Q: An arginine on one strand of the target lies beneath several residues of this nanobody. The target is a LysM domain-containing protein from Schaalia, possibly just one domain of it.

Target sequence: MGAGALGLAIQPAAYDGPTVTKAVVSGDSVWSLAQNVKTDRSLEQVVADIERMNNVQGALQPGQRVLVPVR

Starting nanobody: DVQLVESGGGLVQPGGSLRLSCAYSGSTSGLESMDWYRQAPGKERELVAGIGPGDPDYADSTNYADSVKGRFTISRDSAKNTVYLQMNSLKPEDTAVYYCNAQLIRSKLMYSYWGQGTQVTVSS

Predicted complex (target, then binder):
């Protein structure tokens, strides 16, 4: 193991770029919204940003409005 | 800060009508939507209807759950900071506690504020 007995999690900086508001459609989740973001960042990073910005965990309801990173 | 007060719930027979009101107090800066949710016994809370921010340059955007389309109408009175849910052709399946919710964007975060709920009971 490359790290010592206690590994440190390095959290990426909070997303501070432009956002858009999307109305959720049936079948959407945080993961599906993240997949549609055009970015070089990992899917996990985009999911974390969406969850943080909207104070949600995965599940979304149709018609709910959510902030999504543009990039 | 932000407060939401629902009113207009009650007991009504099938086929009847009710109008719910949600009065908003507090700053409207960043207001993104005002929505009605409901939760029936033993079920998850679901979005019923929503209305957009009330921008004077644009018509209000509205959305509805499929189960209420054609029967429920959401509207806003911007002068009173009040959103209404007109519920027509009520069915026993509409029995639930109805909650008003406001979503606001501040500092690139979505904030959610909830009212205390108002009971709607549709029963003969």
């Amino acid at each position: 193991m490359g790290a010592g007995a206690l590994g440190l999690a390095i959290q990426p900086a909070a997303y501070d770029g432009p956002t858009v508001t999307k109305a959720v459609v049936s079948g959407d989740s945080v993961w599906s919204l993240a997949q549609n973001v055009k970015t070089d960042r990992s899917l996990e990073q985009v999911v974390a940003d969406i969850e943080r910005m909207n104070n949600v965990q995965g599940a979304l309801q149709p018609g709910q409005r959510v902030l999504v990173p543009v990039r | 800060d932000v407060q939401l007060v629902e009113s207009g719930g009650g007991l009504v027979q099938p086929g009847g009508s009710l109008r719910l009101s949600c009065a908003y107090s507090g700053s409207t800066s960043g207001l993104e939507s005002m929505d009605w949710y409901r939760q029936a016994p033993g079920k998850e809370r679901e979005l019923v209807a929503g209305i957009g921010p009330g921008d004077p340059d644009y018509a209000d955007s509205t959305n509805y759950a499929d189960s209420v389309k054609g029967r429920f109408t959401i509207s806003r009175d911007s002068a009173k900071n009040t959103v209404y849910l007109q519920m027509n052709s009520l069915k026993p399946e509409d029995t639930a506690v109805y909650y008003c919710n406001a979503q606001l964007i501040r500092s690139k975060l979505m904030y959610s504020y909830w009212g205390q709920g108002t009971q709607v009971t549709v029963s003969s």

Where do they meet?

A: That arginine, R65, shares a strand with L67. The site also includes target M53 and N54 on a helix, and D16, G17 and Q61 in loops. Numbering is sequential along each chain, without an antibody scheme. All structures, and all gains or losses in binding, are computed rather than measured. Mutations are always in the binder, and each variant is compared with the parent, the best design so far.

Q: Binder D57 in CDR2 has no steady contact, and L109 in CDR3 rests on target M53. What do D57N and L109V do?

A: Predicted binding improves, and this becomes the parent. N57 stays clear, while V109 grazes target R52, M53, N55 and L67. Binder Q103 now packs against R65 and M110 gains a backbone hydrogen bond to N55, though binder S61 loses its bond to R65. The smaller valine may let CDR3 settle, but neither mutation is isolated.

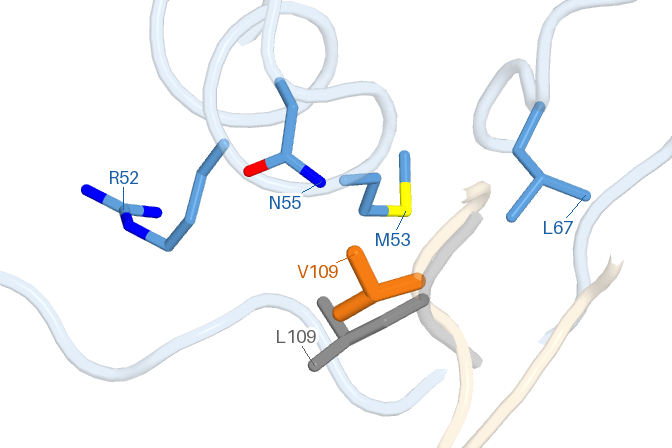
L109V beside target R52, M53, N55 and L67, with the old side chain gray, the new orange and the target blue. The close-ups each come from a single predicted structure, whose polar contacts are dashed; the text goes by what most predictions agree on, which may be fewer bonds.

Q: V109 has those light contacts, and Y111 brushes target N55. Do V109N and Y111W give better affinity?

A: No, predicted affinity is far poorer. N109 makes only glancing contacts, W111 none that persist, and binder Q103 and M110 stop packing on R65. Asparagine may be too polar beside target M53 and L67, or tryptophan too bulky.

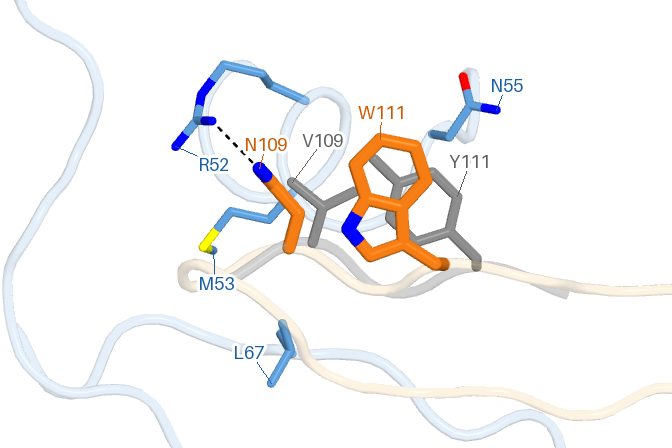
V109N and Y111W with target R52, M53, N55 and L67.

Q: M110 hydrogen-bonds through its backbone to target M53 and N55 and lies against N54, R65, V66 and L67. Y111 skims N55. Briefly, M110A with Y111H?

A: The pair severely impairs modelled binding, and no reliable pose emerges. Alanine probably cannot fill the space methionine occupies between helix and strand, though the histidine may also contribute.

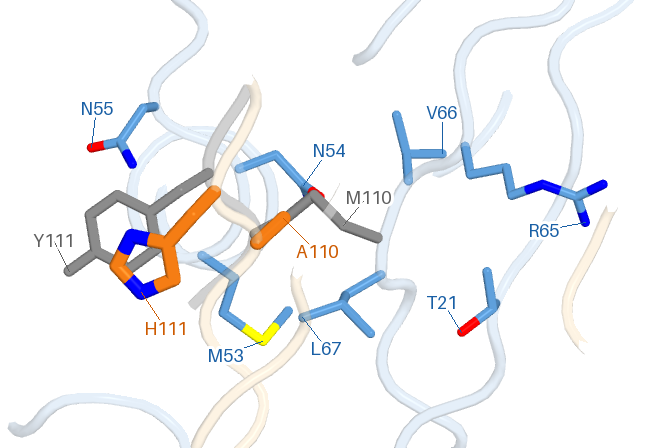
M110A and Y111H overlaid on the parent's pose, near target M53, N54, R65, V66 and L67.

Q: E32 in CDR1 lightly touches target T21 and R65, and I51 in CDR2 just reaches R65. How would E32N with I51R fare?

A: Likely worse than the parent. Both contacts stay faint. Binder D35 gains a salt bridge to R65, but Q103 no longer packs there. Removing a negative charge and adding a positive one near an arginine is plausibly unfavorable.

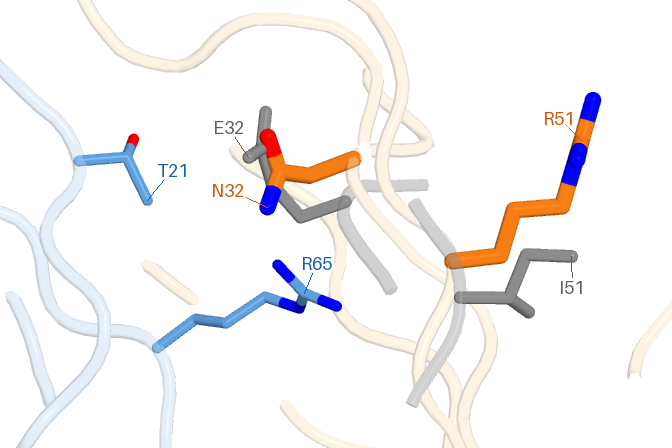
E32N and I51R with target T21 and R65.

Q: D35 grazes target G63, and I105 sits against L67. Do D35G and I105N reduce affinity?

A: Yes, in the prediction. G35 loses contact, and although N105 still meets L67, binder Q103 and M110 come away from R65. New contacts with target T19, T21 and G63 apparently do not compensate. An amide is probably a poorer partner for leucine, and losing the aspartate may matter too.

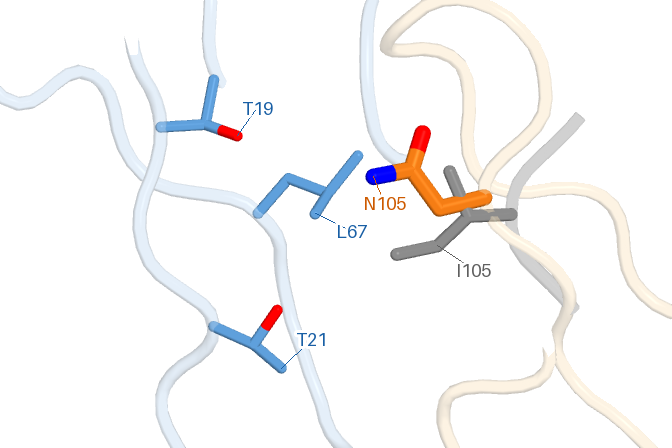
I105N with target T19, T21 and L67.

Q: Neither binder P53 nor S112 holds a contact. With P53I and S112N, is the complex more or less stable?

A: Less stable, as computed. The new residues make no lasting contact either, so the interface offers no explanation.

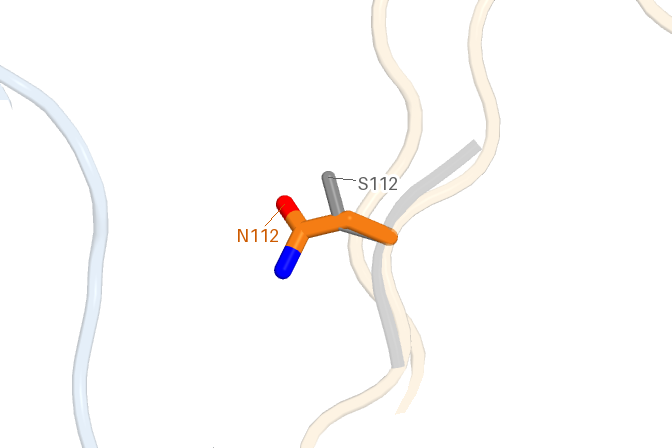
S112N, with no target residue near enough to draw.

Q: Q103 packs on target R65 and hydrogen-bonds to its backbone, while K108 bonds to the backbone of D16. What is the effect of Q103R and K108H?

A: Predicted binding suffers greatly, leaving no dependable pose. Arginine at 103 would put like charges together, and histidine may not reach the D16 loop. Either could be responsible.

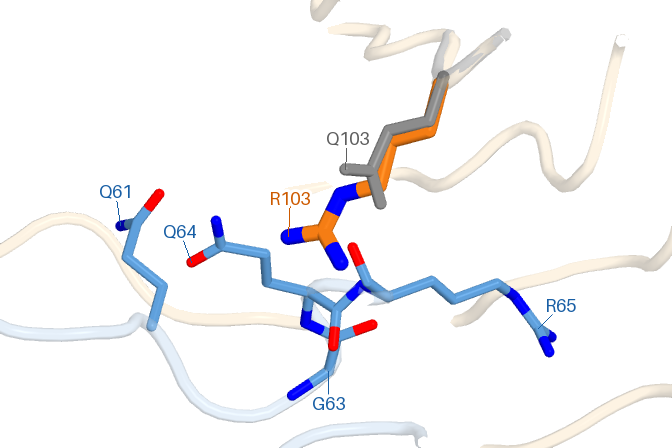
Q103R overlaid on the parent's pose, with target Q61, G63, Q64 and R65.

Q: K108 has that bond to target D16, and V109 only skims the helix and its surroundings. Do K108R and V109I give better affinity?

A: Yes, predicted affinity is better, and both carry forward. R108 lies against D16 and hydrogen-bonds to the G17 backbone, while I109 packs on target M53. Arginine keeps a positive charge by the acidic loop, and isoleucine adds nonpolar surface while keeping valine's branching. Both may help.

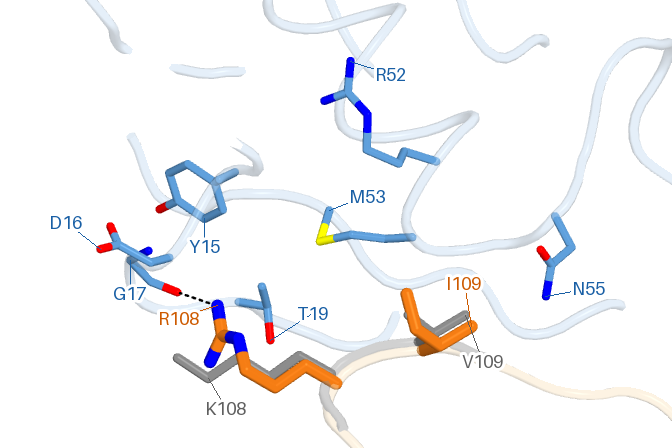
K108R and V109I with target D16, G17, R52, M53 and N55.

Q: S33 and Q103 both rest on target R65, with Q103 also bonding to its backbone. What about S33A with Q103K?

A: They sharply impair predicted binding. A33 keeps its contact, but K103 hardly reaches R65 and the hydrogen bond is gone. Binder M110 also loses its packing on R65 and its bond to N55. Lysine seems the likelier culprit, replacing a neutral amide with a repelling charge.

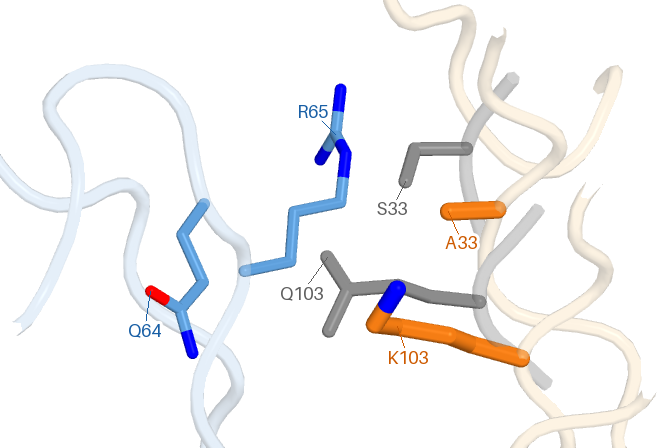
Q103K and S33A with target Q64 and R65.

Q: S33 leans on target R65, and R108 engages D16 and G17. How would S33D with R108I fare?

A: Likely far worse, with no convincing pose. Isoleucine has neither the charge nor the side-chain hydrogen bond donors that the loop seems to favor. Any benefit from an aspartate near R65 cannot be judged from this pair.

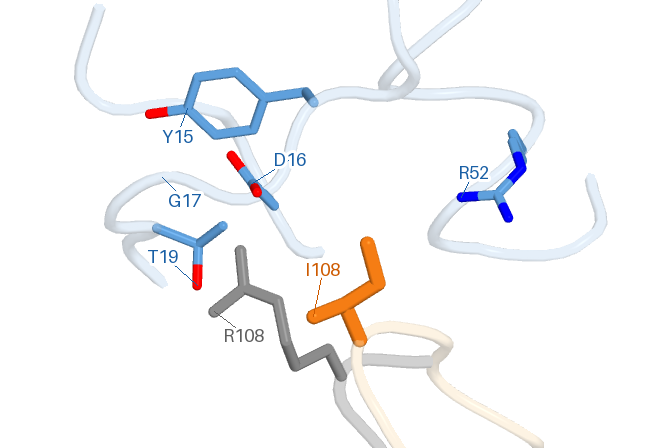
R108I with target Y15, D16, G17, T19 and R52.

Q: I109 packs on target M53, and Y111 brushes N55. Do I109N and Y111F reduce affinity?

A: Yes, predicted affinity falls a long way. N109 merely grazes target R52, M53 and L67, F111 has no steady contact, and binder Q103 stops packing on R65. This again suggests that 109 should be nonpolar, although both asparagine variants also replace Y111.

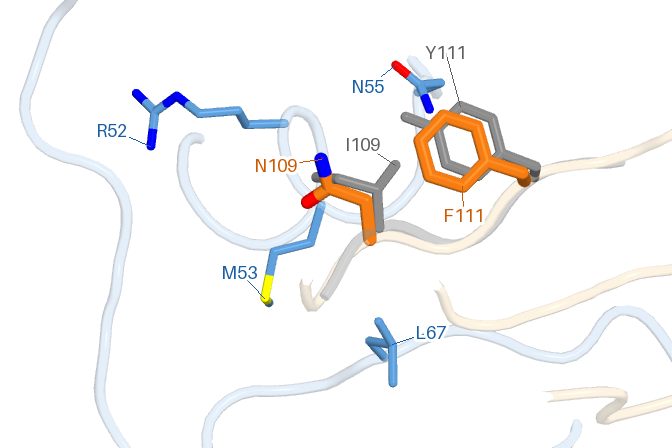
I109N and Y111F with target R52, M53, N55 and L67.

Q: S33 touches target R65, while I51 now has no stable contact. With S33I and I51Q, is the complex more or less stable?

A: More stable in the model, making this the parent. I33 packs on R65 and Q51 just reaches it. Binder R45 gains a hydrogen bond to target Q61, while M110 loses its bond to N55. Isoleucine may cover the arginine's hydrocarbon stem better than serine, though Q51 could share the credit.

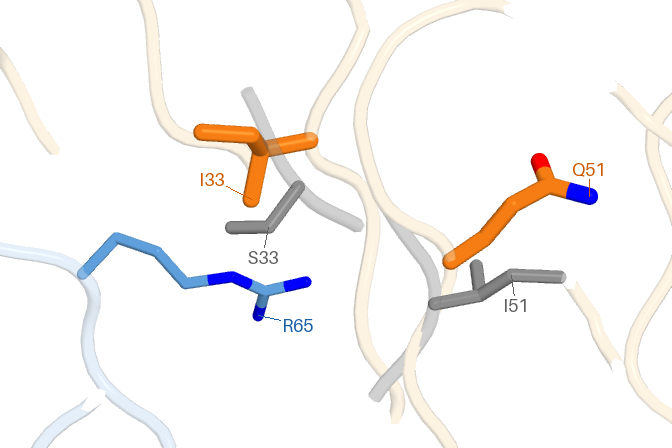
S33I and I51Q with target R65.

Q: I105 meets target L67, and R108 holds the D16 and G17 loop. What do I105N and R108E do?

A: Computed binding suffers heavily, and no trustworthy pose is found. Glutamate would face the like-charged D16, while asparagine gives up a hydrophobic pairing with L67, so both may cost something.

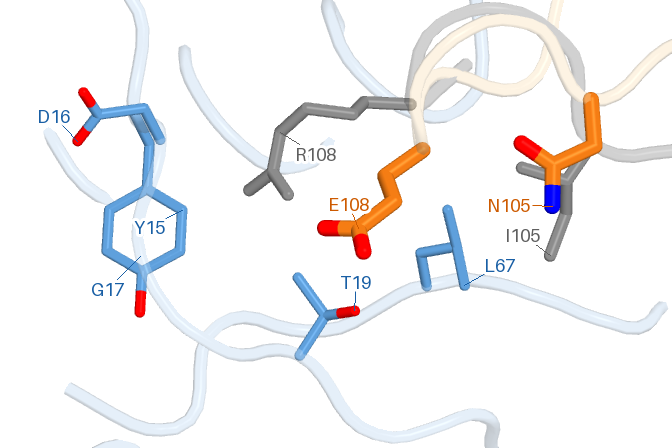
R108E and I105N with target D16, G17, T19 and L67.

Q: Binder P53 and L104 have no persistent contacts. Do P53I and L104V give better affinity?

A: No, predicted affinity is much poorer. Neither new residue engages the target, yet contacts shift: binder L47, Y58 and Y111 gain packing, while R45 loses a bond to target Q61 and M110 leaves R65. Altered loop shape is a possible indirect cause.

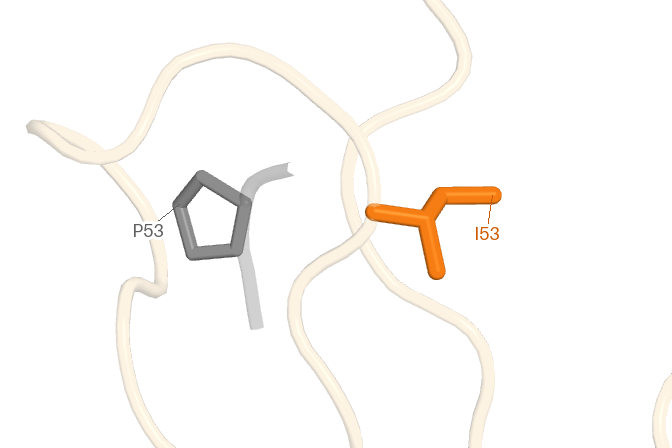
P53I with the parent overlaid on the new pose and no target residue near enough to draw.

Q: Binder G52 skims target R65, and I109 rests on target M53. Briefly, G52Y with I109L?

A: They impair predicted binding. Y52 packs on R65 and L109 still meets M53, so the contacts do not account for the loss. CDR2 may need its flexible glycine, or leucine may fit less well.

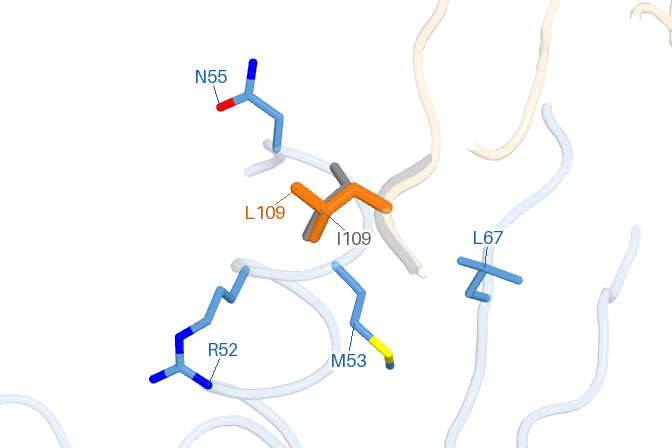
I109L with target R52, M53, N55 and L67.

Q: I105 lies against target L67, and I109 against M53. How would I105M with I109L fare?

A: Likely far worse, without a credible pose. Both replacements are hydrophobic, so shape probably matters: isoleucine branches next to the backbone and may steady CDR3 in a way these do not.

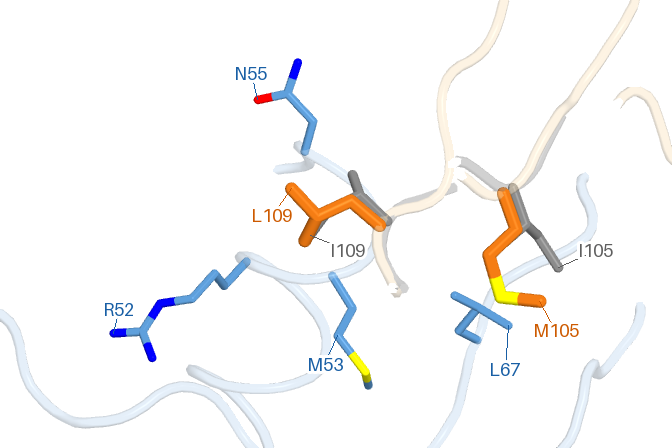
I109L and I105M with target R52, M53, N55 and L67.

Q: I33 and Q103 both pack on target R65, and Q103 bonds to its backbone. Do I33W and Q103D reduce affinity?

A: Yes, steeply in the prediction. W33 spans target T21 and R65, but D103 scarcely touches R65 and loses the backbone bond, despite new hydrogen bonds elsewhere. Even an opposite charge may not replace glutamine's reach and amide, though tryptophan's bulk could also interfere.

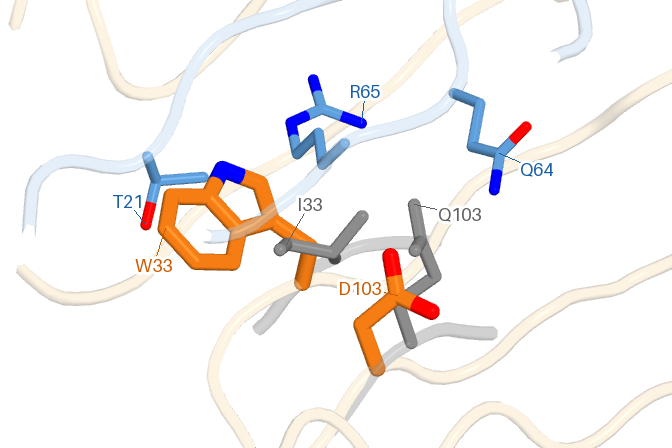
I33W and Q103D with target T21, Q64 and R65.

Q: Which design is best overall?

A: The one carrying S33I, I51Q, D57N, K108R and L109I, the last reached by way of valine. It is predicted to bind far better than the start, with a confidently modelled interface.

Final sequence: DVQLVESGGGLVQPGGSLRLSCAYSGSTSGLEIMDWYRQAPGKERELVAGQGPGDPNYADSTNYADSVKGRFTISRDSAKNTVYLQMNSLKPEDTAVYYCNAQLIRSRIMYSYWGQGTQVTVSS

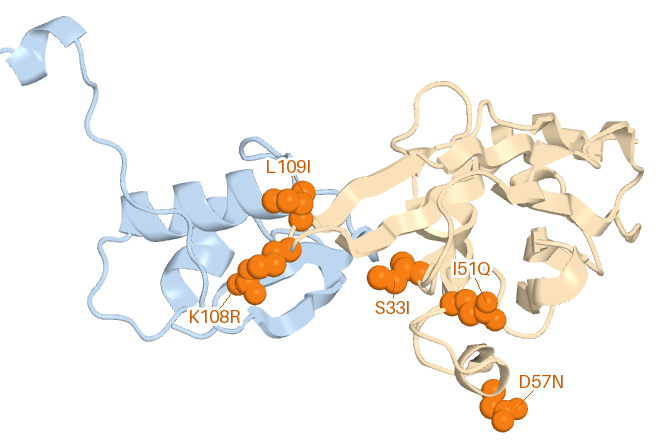
The final complex, target pale blue and binder pale orange, with side chains that differ from the start as orange spheres.

Q: What does this target want from a binder?

A: The predictions favor surrounding target R65 with nonpolar packing from I33, a salt bridge from D35 and a backbone hydrogen bond from the neutral Q103. In CDR3, they favor M110 between helix and strand, isoleucine at 105 against target L67, isoleucine or valine at 109 beside target M53, and a long positive side chain at 108 for the D16 loop. Framework Y37 and R45 hold target Q61.

They disfavor either charge at 103, asparagine at 105 or 109, losing the positive charge at 108, and shrinking M110. Variants replacing binder P53 or Y111 also fare worse, despite little direct contact there. Because the mutations come in pairs, each preference remains an inference.